The target was a DUF1905 domain-containing protein from Actinomycetes.

Target sequence: MRFSAELESSGKNTAGFEVPESIVEELGGGKHSKIEAKVNGYVFRTSIASMGGRYLFGMSADRRKESGVVVGQVYDVEIALDTAPREVDVPEDFAEALDNDPAAKAFWETLSYSNRSWHTLQVAGAKKPDTRAARIGKSVAMLREGRAR

Starting binder sequence: SLVSFSAALEFFQTYVEAGGSAFDPDGWHKEHMREIYHSFSPEEQQRIKEEFEGESEELEDLFEEWDQQ

Structure prediction before any mutation:
Amino acid sequence: MRFSAELESSGKNTAGFEVPESIVEELGGGKHSKIEAKVNGYVFRTSIASMGGRYLFGMSADRRKESGVVVGQVYDVEIALDTAPREVDVPEDFAEALDNDPAAKAFWETLSYSNRSWHTLQVAGAKKPDTRAARIGKSVAMLREGRAR
Amino acid sequence: SLVSFSAALEFFQTYVEAGGSAFDPDGWHKEHMREIYHSFSPEEQQRIKEEFEGESEELEDLFEEWDQQ
């Protein structure tokens, strides 16, 4: 996720970046998520906090010194979740189909949350048994071939 | 104070709910909490401590530390 933000003083010794609520929502880690941030070519781990209806993450004095990032300047900020992949609730019939196909299962284990979620939603959205079985078969075939979606 | 009393409670609550020092690898959240705490009157500081009594040993230890500064 990328956005422009000013590094703002928050107290005598602290400064941080405000994160737009739309970016927090799109990031998907909740209002208290651990992130990896990149600012001015400098990569560091921090966390998003909420205060007064705003979302922010800080940049310590040591990191500001090392990176050359200064209060009052605008930067391109890049952030991503710094957490284990979120788990997808795989329906039992889809899970069984994956377990019966070692190549598909192996590739499934490498997928992002987004790609696992896409397949799961395609299967779960099928109301008729024949349609659901067909979607499971298509998903397994894609995964066997090494296609994420 | 640096922020309203309710905003301060929200900021301290985030630290407690999210896991304290494990949530705050850079120490920024803790340092900003210290600044916020010191920006309140002694009466307001006592009210903050009462709000979090029994909620987090780590936060209670921080309040004791900040009271000595």

All structures and outcomes described here were computed, and none was measured in an experiment.

## Mutant 1: E10R and E31D

The complex formed with the binder bearing E10R and E31D was predicted to be far looser than with the starting design, which served as the reference. Glu10, in the binder's first helix, had hydrogen-bonded to the target's Ser50 and Gly52 backbone and lain against Met51. Glu31, in the second helix, had bonded to the target's Asn13. The mutant had no reliable pose, but reversing one charge and shortening the other side chain may have disrupted these bonds.

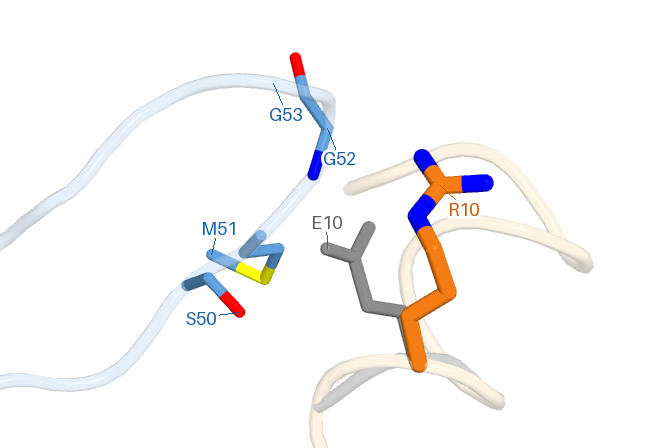
E10R overlaid on the earlier pose near target Ser50, Met51 and Gly52, with the old side chain gray, the new one orange and target residues blue. Each close-up shows one of several predicted models, with close polar atoms joined by dashes; the text follows the consensus of the predictions, so the two can differ.

## Mutant 2: F23T and E35L

In the prediction, F23T with E35L seemed to hurt binding severely. The binder's loop residue Phe23 had rested on target Ser47 and bonded to it through its own backbone. Glu35, in the second helix, had hydrogen-bonded to the target backbone from Lys12 to Thr14. No dependable pose emerged, though leucine has no polar atoms with which to reproduce that network.

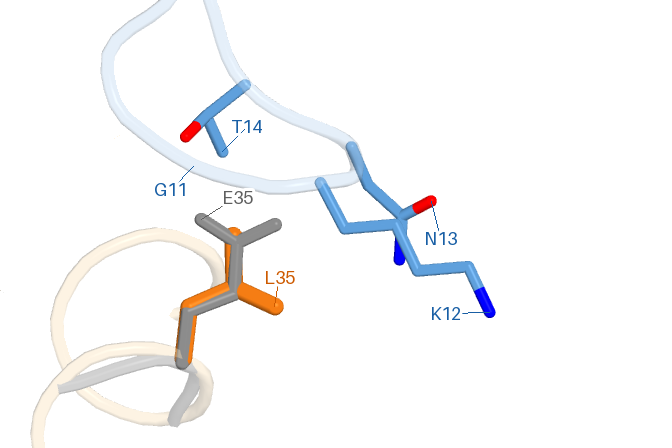
E35L overlaid on the earlier pose beside target Gly11 to Thr14.

## Mutant 3: H32F

For the H32F mutant, binding was expected to be stronger than the reference's. His32, in the binder's second helix, had touched target Ser10 and Thr14 and hydrogen-bonded to the latter. Phenylalanine gave up the bond, kept both contacts and also reached Met51. Elsewhere, the binder's Ala7 met Met51 and its Trp28 met target Phe57, while its Glu31 let go of Asn13.

A nonpolar ring against methionine was apparently worth more than the lost polar contacts. This mutant became the reference.

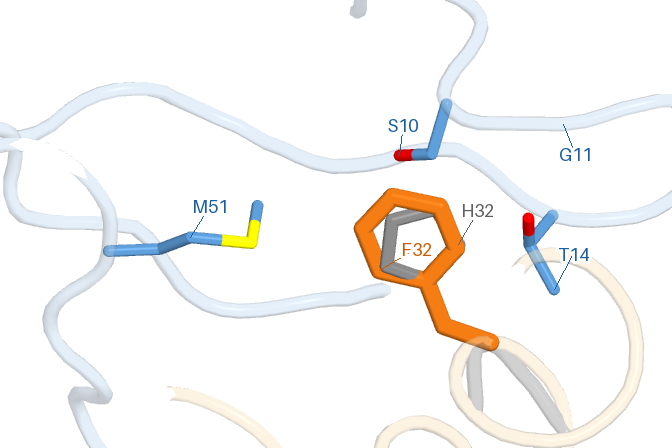
H32F near target Ser10, Thr14 and Met51, with the old binder overlaid on the new pose.

## Mutant 4: A22E, D26G and E35T

With A22E, D26G and E35T, the binder was predicted to fall far short of the reference. Its Ala22 had only grazed the target, but Asp26, in the same loop, had hydrogen-bonded to target Ser60 and formed a salt bridge with Arg63. The mutant could not be placed reliably. Removing the carboxylates of both Asp26 and Glu35 plausibly cost the binder two polar anchors.

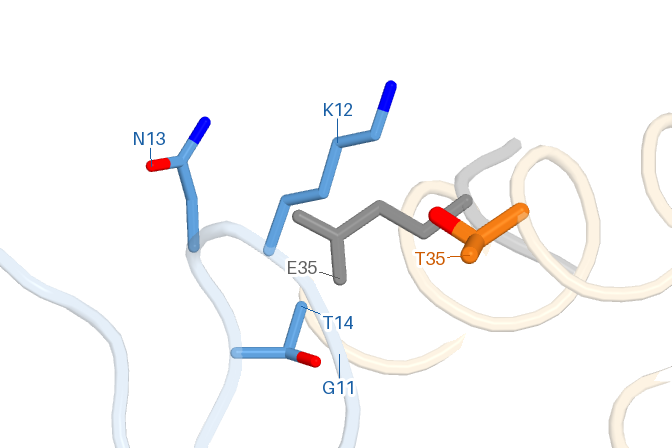
E35T beside target Gly11 to Thr14.

## Mutant 5: H29N, E31R and E65D

In the mutant with H29N, E31R and E65D, the modelled interaction was weakened. The binder's His29 had just brushed target Ala49, its Glu31 had leaned on target Thr14, and its Glu65, in the fourth helix, had no persistent contact. With no trustworthy pose for the mutant, these sparse contacts left the loss unexplained.

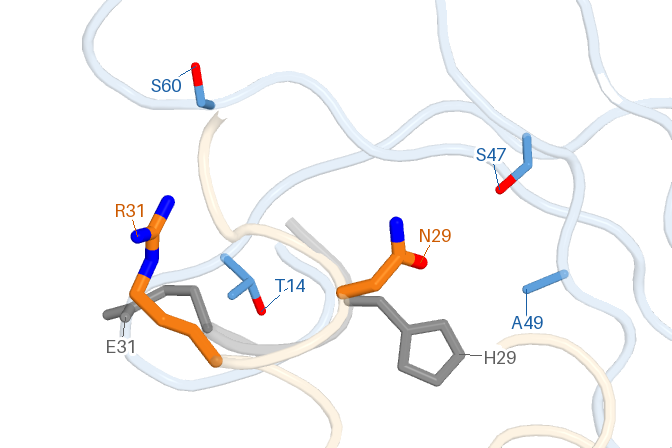
E31R and H29N near target Thr14, Ser47, Ala49 and Ser60.

## Mutant 6: F32D and E35Q

Bearing F32D and E35Q, the binder was predicted to bind much less strongly, and its pose was uncertain. Aspartate put a charge where the binder's Phe32 had met target Met51. Glutamine kept the length of the binder's Glu35 but lacked its charge, probably making a poorer partner for the backbone NH groups of the target loop. Either change could have been responsible.

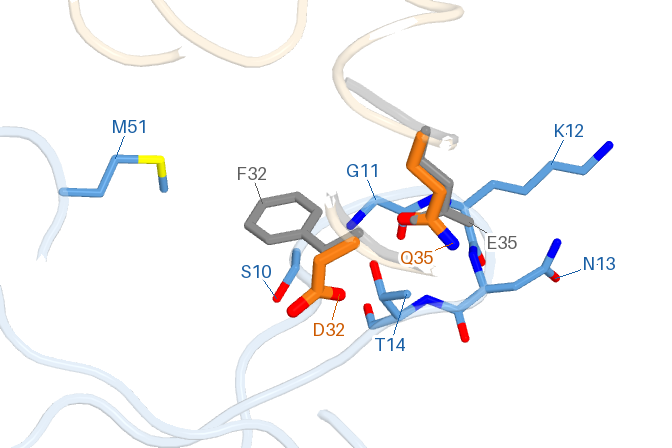
F32D and E35Q overlaid on the earlier pose near target Ser10 to Thr14 and Met51.

## Mutant 7: P25D

The complex with the P25D binder was predicted to be about as tight as the reference complex. The binder's loop residue Pro25 had lain against target Arg86, whereas aspartate formed a salt bridge with target Lys34. The new ion pair may only have offset the lost packing and proline's rigidity. The change was not kept.

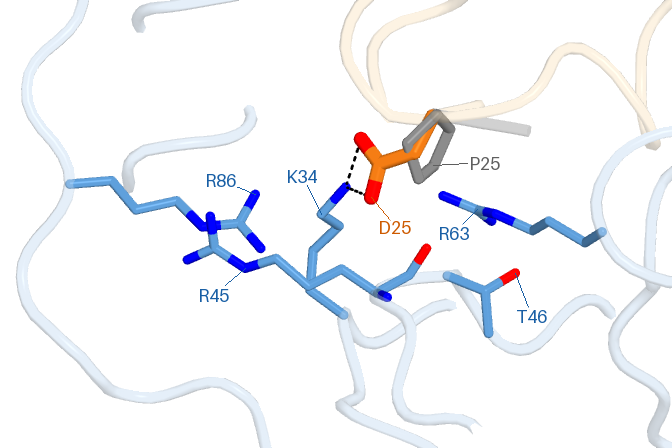
P25D near target Lys34, Arg63 and Arg86, with the old binder overlaid on the new pose.

## Mutant 8: F23Y and P25Y

Together, F23Y and P25Y seemed not to matter for predicted binding. The binder's Tyr23 still touched target Ser47, but lacked phenylalanine's backbone bond to it and its contacts with target His32 and Ala49. The binder's Tyr25 settled on target Arg45 and Thr46 and hydrogen-bonded to Arg86. Gains and losses may have cancelled, and the reference stood.

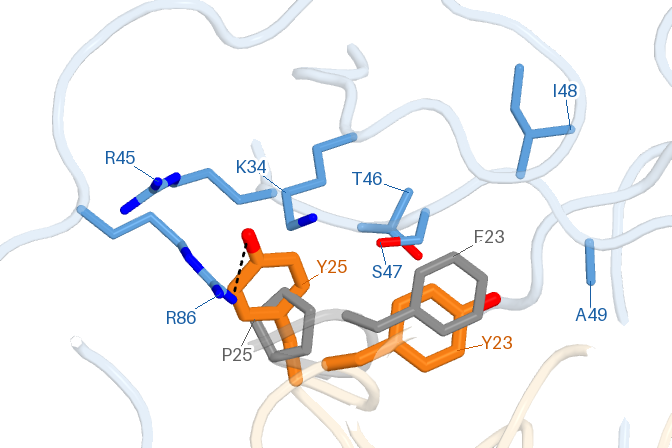
F23Y and P25Y near target Arg45 to Ala49 and Arg86.

## Mutant 9: E10Y and F32Y

For the mutant with E10Y and F32Y, weaker binding was expected. The binder's Tyr10 covered target Ser50, Met51 and Gly52 but made neither of glutamate's hydrogen bonds. Its Tyr32 kept phenylalanine's contacts and added a bond to the target's Ser10 backbone, while its Ala7 lost touch with Met51. The missing glutamate bonds were a likely cause, although a cost from Tyr32's hydroxyl could not be excluded.

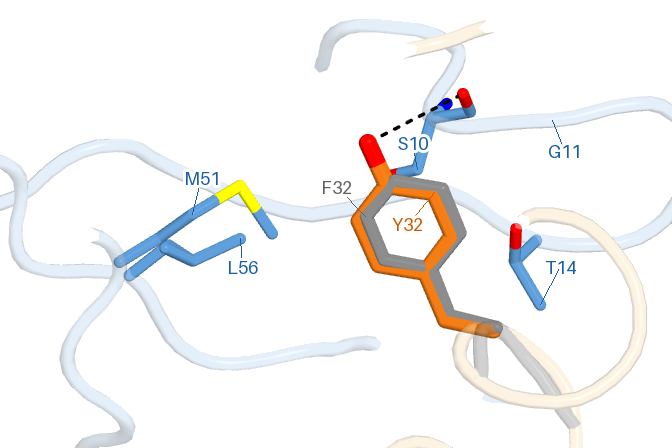
F32Y near target Ser10, Thr14 and Met51, with the old binder overlaid on the new pose.

## Mutant 10: F23S and D26L

With F23S and D26L, the binder performed far below the reference in the prediction, and no credible pose was found. Serine removed the binder ring that had covered target His32, Ser47 and Ala49. Leucine could offer neither Asp26's hydrogen bonds to target Ser60 nor its charge to Arg63. The binder's loop had probably lost both of its main holds.

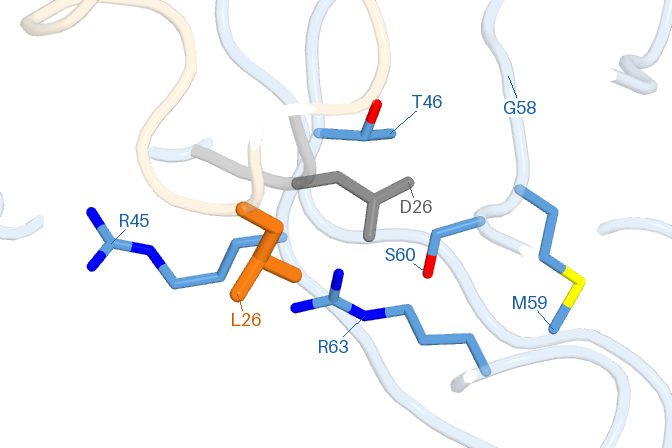
D26L overlaid on the earlier pose near target Ser60 and Arg63.

## Mutant 11: F32L, E35R and E58Q

In the mutant with F32L, E35R and E58Q, the computed interaction was greatly weakened and the pose unresolved. The binder's Glu58 had made no lasting contact, so the other changes were likelier causes. Leucine lacked the flat face of the binder's Phe32, and arginine, a hydrogen-bond donor, was ill suited to replace the acceptor Glu35 against the target's Lys12 and Asn13 backbone.

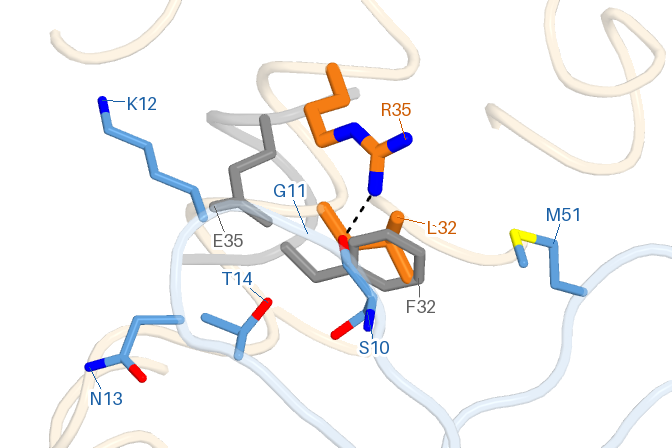
E35R and F32L near target Ser10 to Thr14 and Met51.

## Mutant 12: D26W and E31R

Bearing D26W and E31R, the binder was expected to bind far less strongly, and it had no reliable placement. Tryptophan put a bulky, uncharged ring where the binder's Asp26 had engaged target Ser60 and Arg63. E31R had also appeared in the weakened mutant 5, so the loss could not be assigned to tryptophan alone.

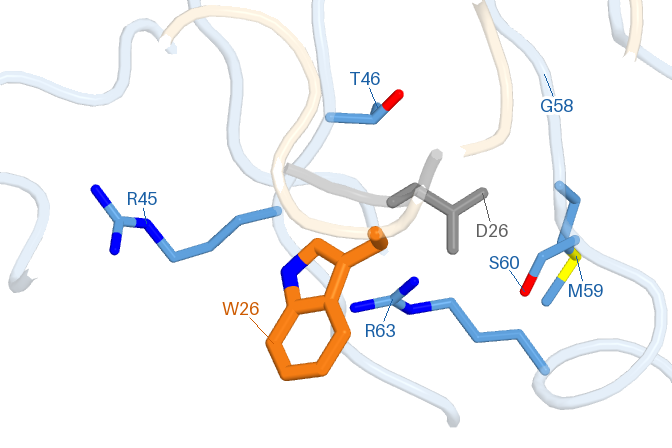
D26W overlaid on the earlier pose near target Ser60 and Arg63.

## Mutant 13: E10A, F11M and F23K

The complex with the binder bearing E10A, F11M and F23K was predicted to be much looser, with an uncertain geometry. Alanine removed the binder's Glu10 bonds to target Ser50 and Gly52, and methionine replaced the Phe11 ring that had rested on target Ala49 and Met51. Lysine at binder position 23 removed another ring and may have been repelled by target Lys34 and Arg86 nearby.

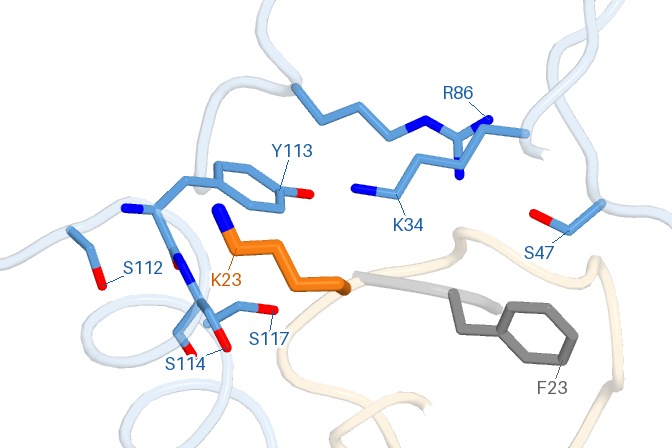
F23K overlaid on the earlier pose near target Lys34, Ser47 and Arg86.

## Mutant 14: T14N, A18G and F23Y

The combination of T14N, A18G and F23Y seemed to help predicted binding greatly. Thr14, in the binder's first helix, had merely touched target His32. Asparagine hydrogen-bonded to that histidine and to the target's Ser50 backbone, and also met Ala49. The binder's Gly18 only skimmed target Lys34. Its Tyr23 kept the backbone bond to target Ser47 and added a bond to the Ile48 backbone, while its Glu17 reached target His32.

Asparagine's amide, able both to donate and to accept hydrogen bonds, appeared well matched to this site, though no change was tested alone. All three entered the new reference.

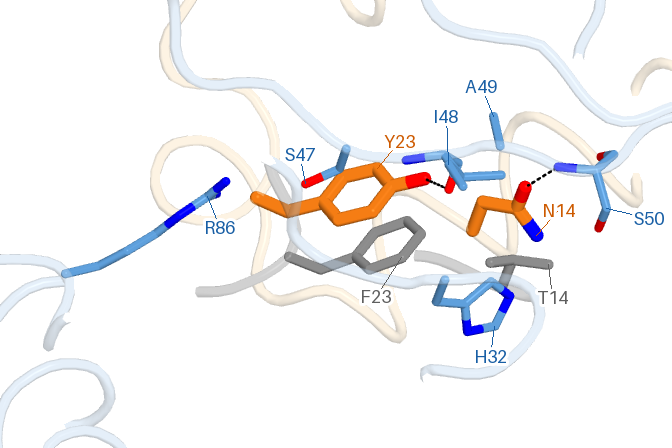
F23Y and T14N near target His32 and Ser47 to Ser50.

## Mutant 15: L2S, N14K and D26R

For the mutant with L2S, N14K and D26R, much weaker binding was expected, and no pose could be trusted. Serine shortened the binder's Leu2, which had touched target Gly11, and lysine removed the Asn14 amide that bridged target His32 and Ser50. Arginine at binder position 26 probably turned the attraction to target Arg63 into repulsion.

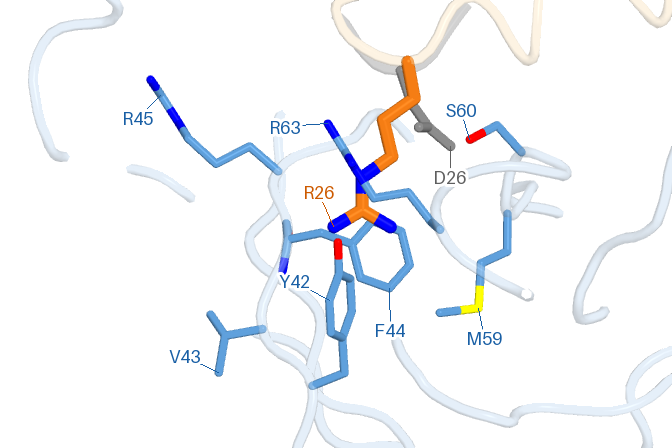
D26R overlaid on the earlier pose near target Arg45, Ser60 and Arg63.

## Mutant 16: E64A

With E64A, the binder was predicted to perform like the reference. Neither glutamate nor alanine at this position in the binder's fourth helix made persistent contact with the target, which probably explained the indifference. The change was not retained.

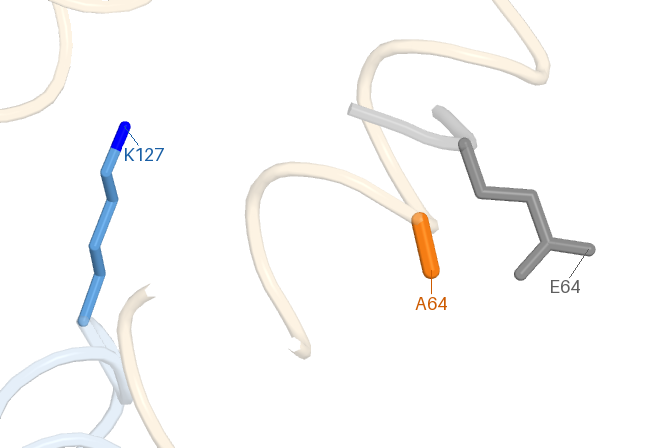
E64A shown with target Lys127.

## Mutant 17: A7M and F32N

In the mutant with A7M and F32N, the modelled interaction was weakened. The binder's Met7 kept alanine's contact with target Met51 and extended to Gly52. Its Asn32 hydrogen-bonded to target Thr14 but no longer reached Ser10 or Met51. This resembled mutant 3 in reverse, again suggesting that a ring served better here than a bond to Thr14, although Met7 may have contributed.

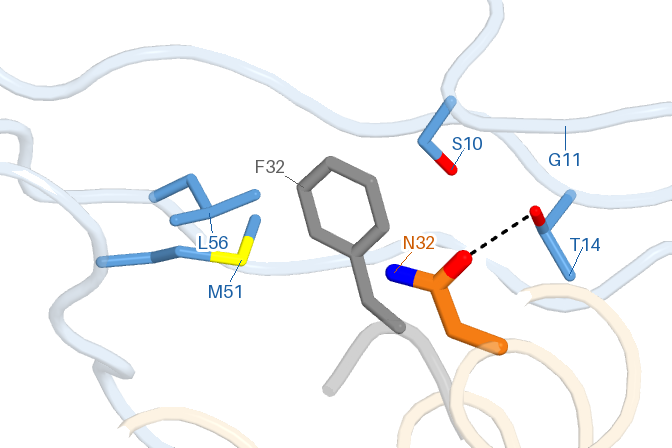
F32N near target Ser10, Thr14 and Met51.

## Mutant 18: A7D and Y23F

Bearing A7D and Y23F, the binder was predicted to bind more strongly. Asp7, in its first helix, stayed against target Met51 and added a hydrogen bond to the Gly52 backbone, which the binder's Glu10 also engaged. The binder's Phe23 lost tyrosine's bond to target Ile48 but kept the contacts with His32 and Ser47. The new aspartate bond may have driven the gain, though the changes were not separated; the tyrosine hydroxyl, at least, seemed dispensable. Both changes were kept.

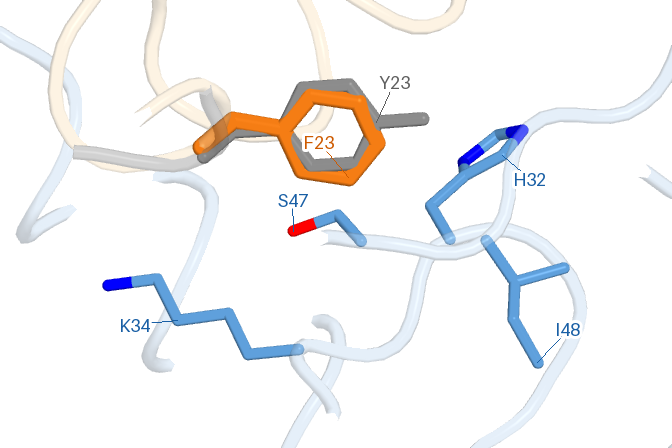
Y23F near target His32, Ser47 and Ile48, with the old binder overlaid on the new pose.

## What the predictions favored

Mutant 18 was the best design overall. It differed from the start by A7D, T14N, A18G and H32F, and was predicted to bind far more strongly, with a confidently modelled interface.

Final binder sequence: SLVSFSDALEFFQNYVEGGGSAFDPDGWHKEFMREIYHSFSPEEQQRIKEEFEGESEELEDLFEEWDQQ

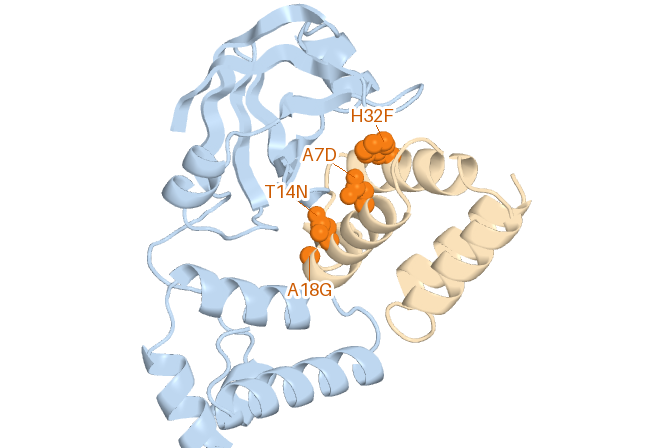
The final complex, with the target pale blue, the binder pale orange and side chains that differ from the start as orange spheres.

The predictions favored aromatic packing combined with polar groups aimed at the target's backbone. The binder's Phe11 and Phe32 both lay against target Met51, and H32F was the only gain traced to a single change. Binder position 23 accepted phenylalanine or tyrosine over target Ser47. The binder's Trp28, never varied, covered target Thr14 and Leu56 to Gly58.

Carboxylates were favored at binder positions 7 and 10 for target Gly52 and Ser50, at 26 for Ser60 and Arg63, and at 35 for the Lys12 to Thr14 loop. An amide at binder position 14 linked target His32 and Ser50. Positions 25 and 64 of the binder tolerated the substitutions tried, without benefit.

The changes to avoid, judging from mutants that each carried several, were loss or reversal of the binder's charge at 10, 26 or 35, lysine at 14, and replacement of the ring at 23 or 32 by a nonaromatic side chain.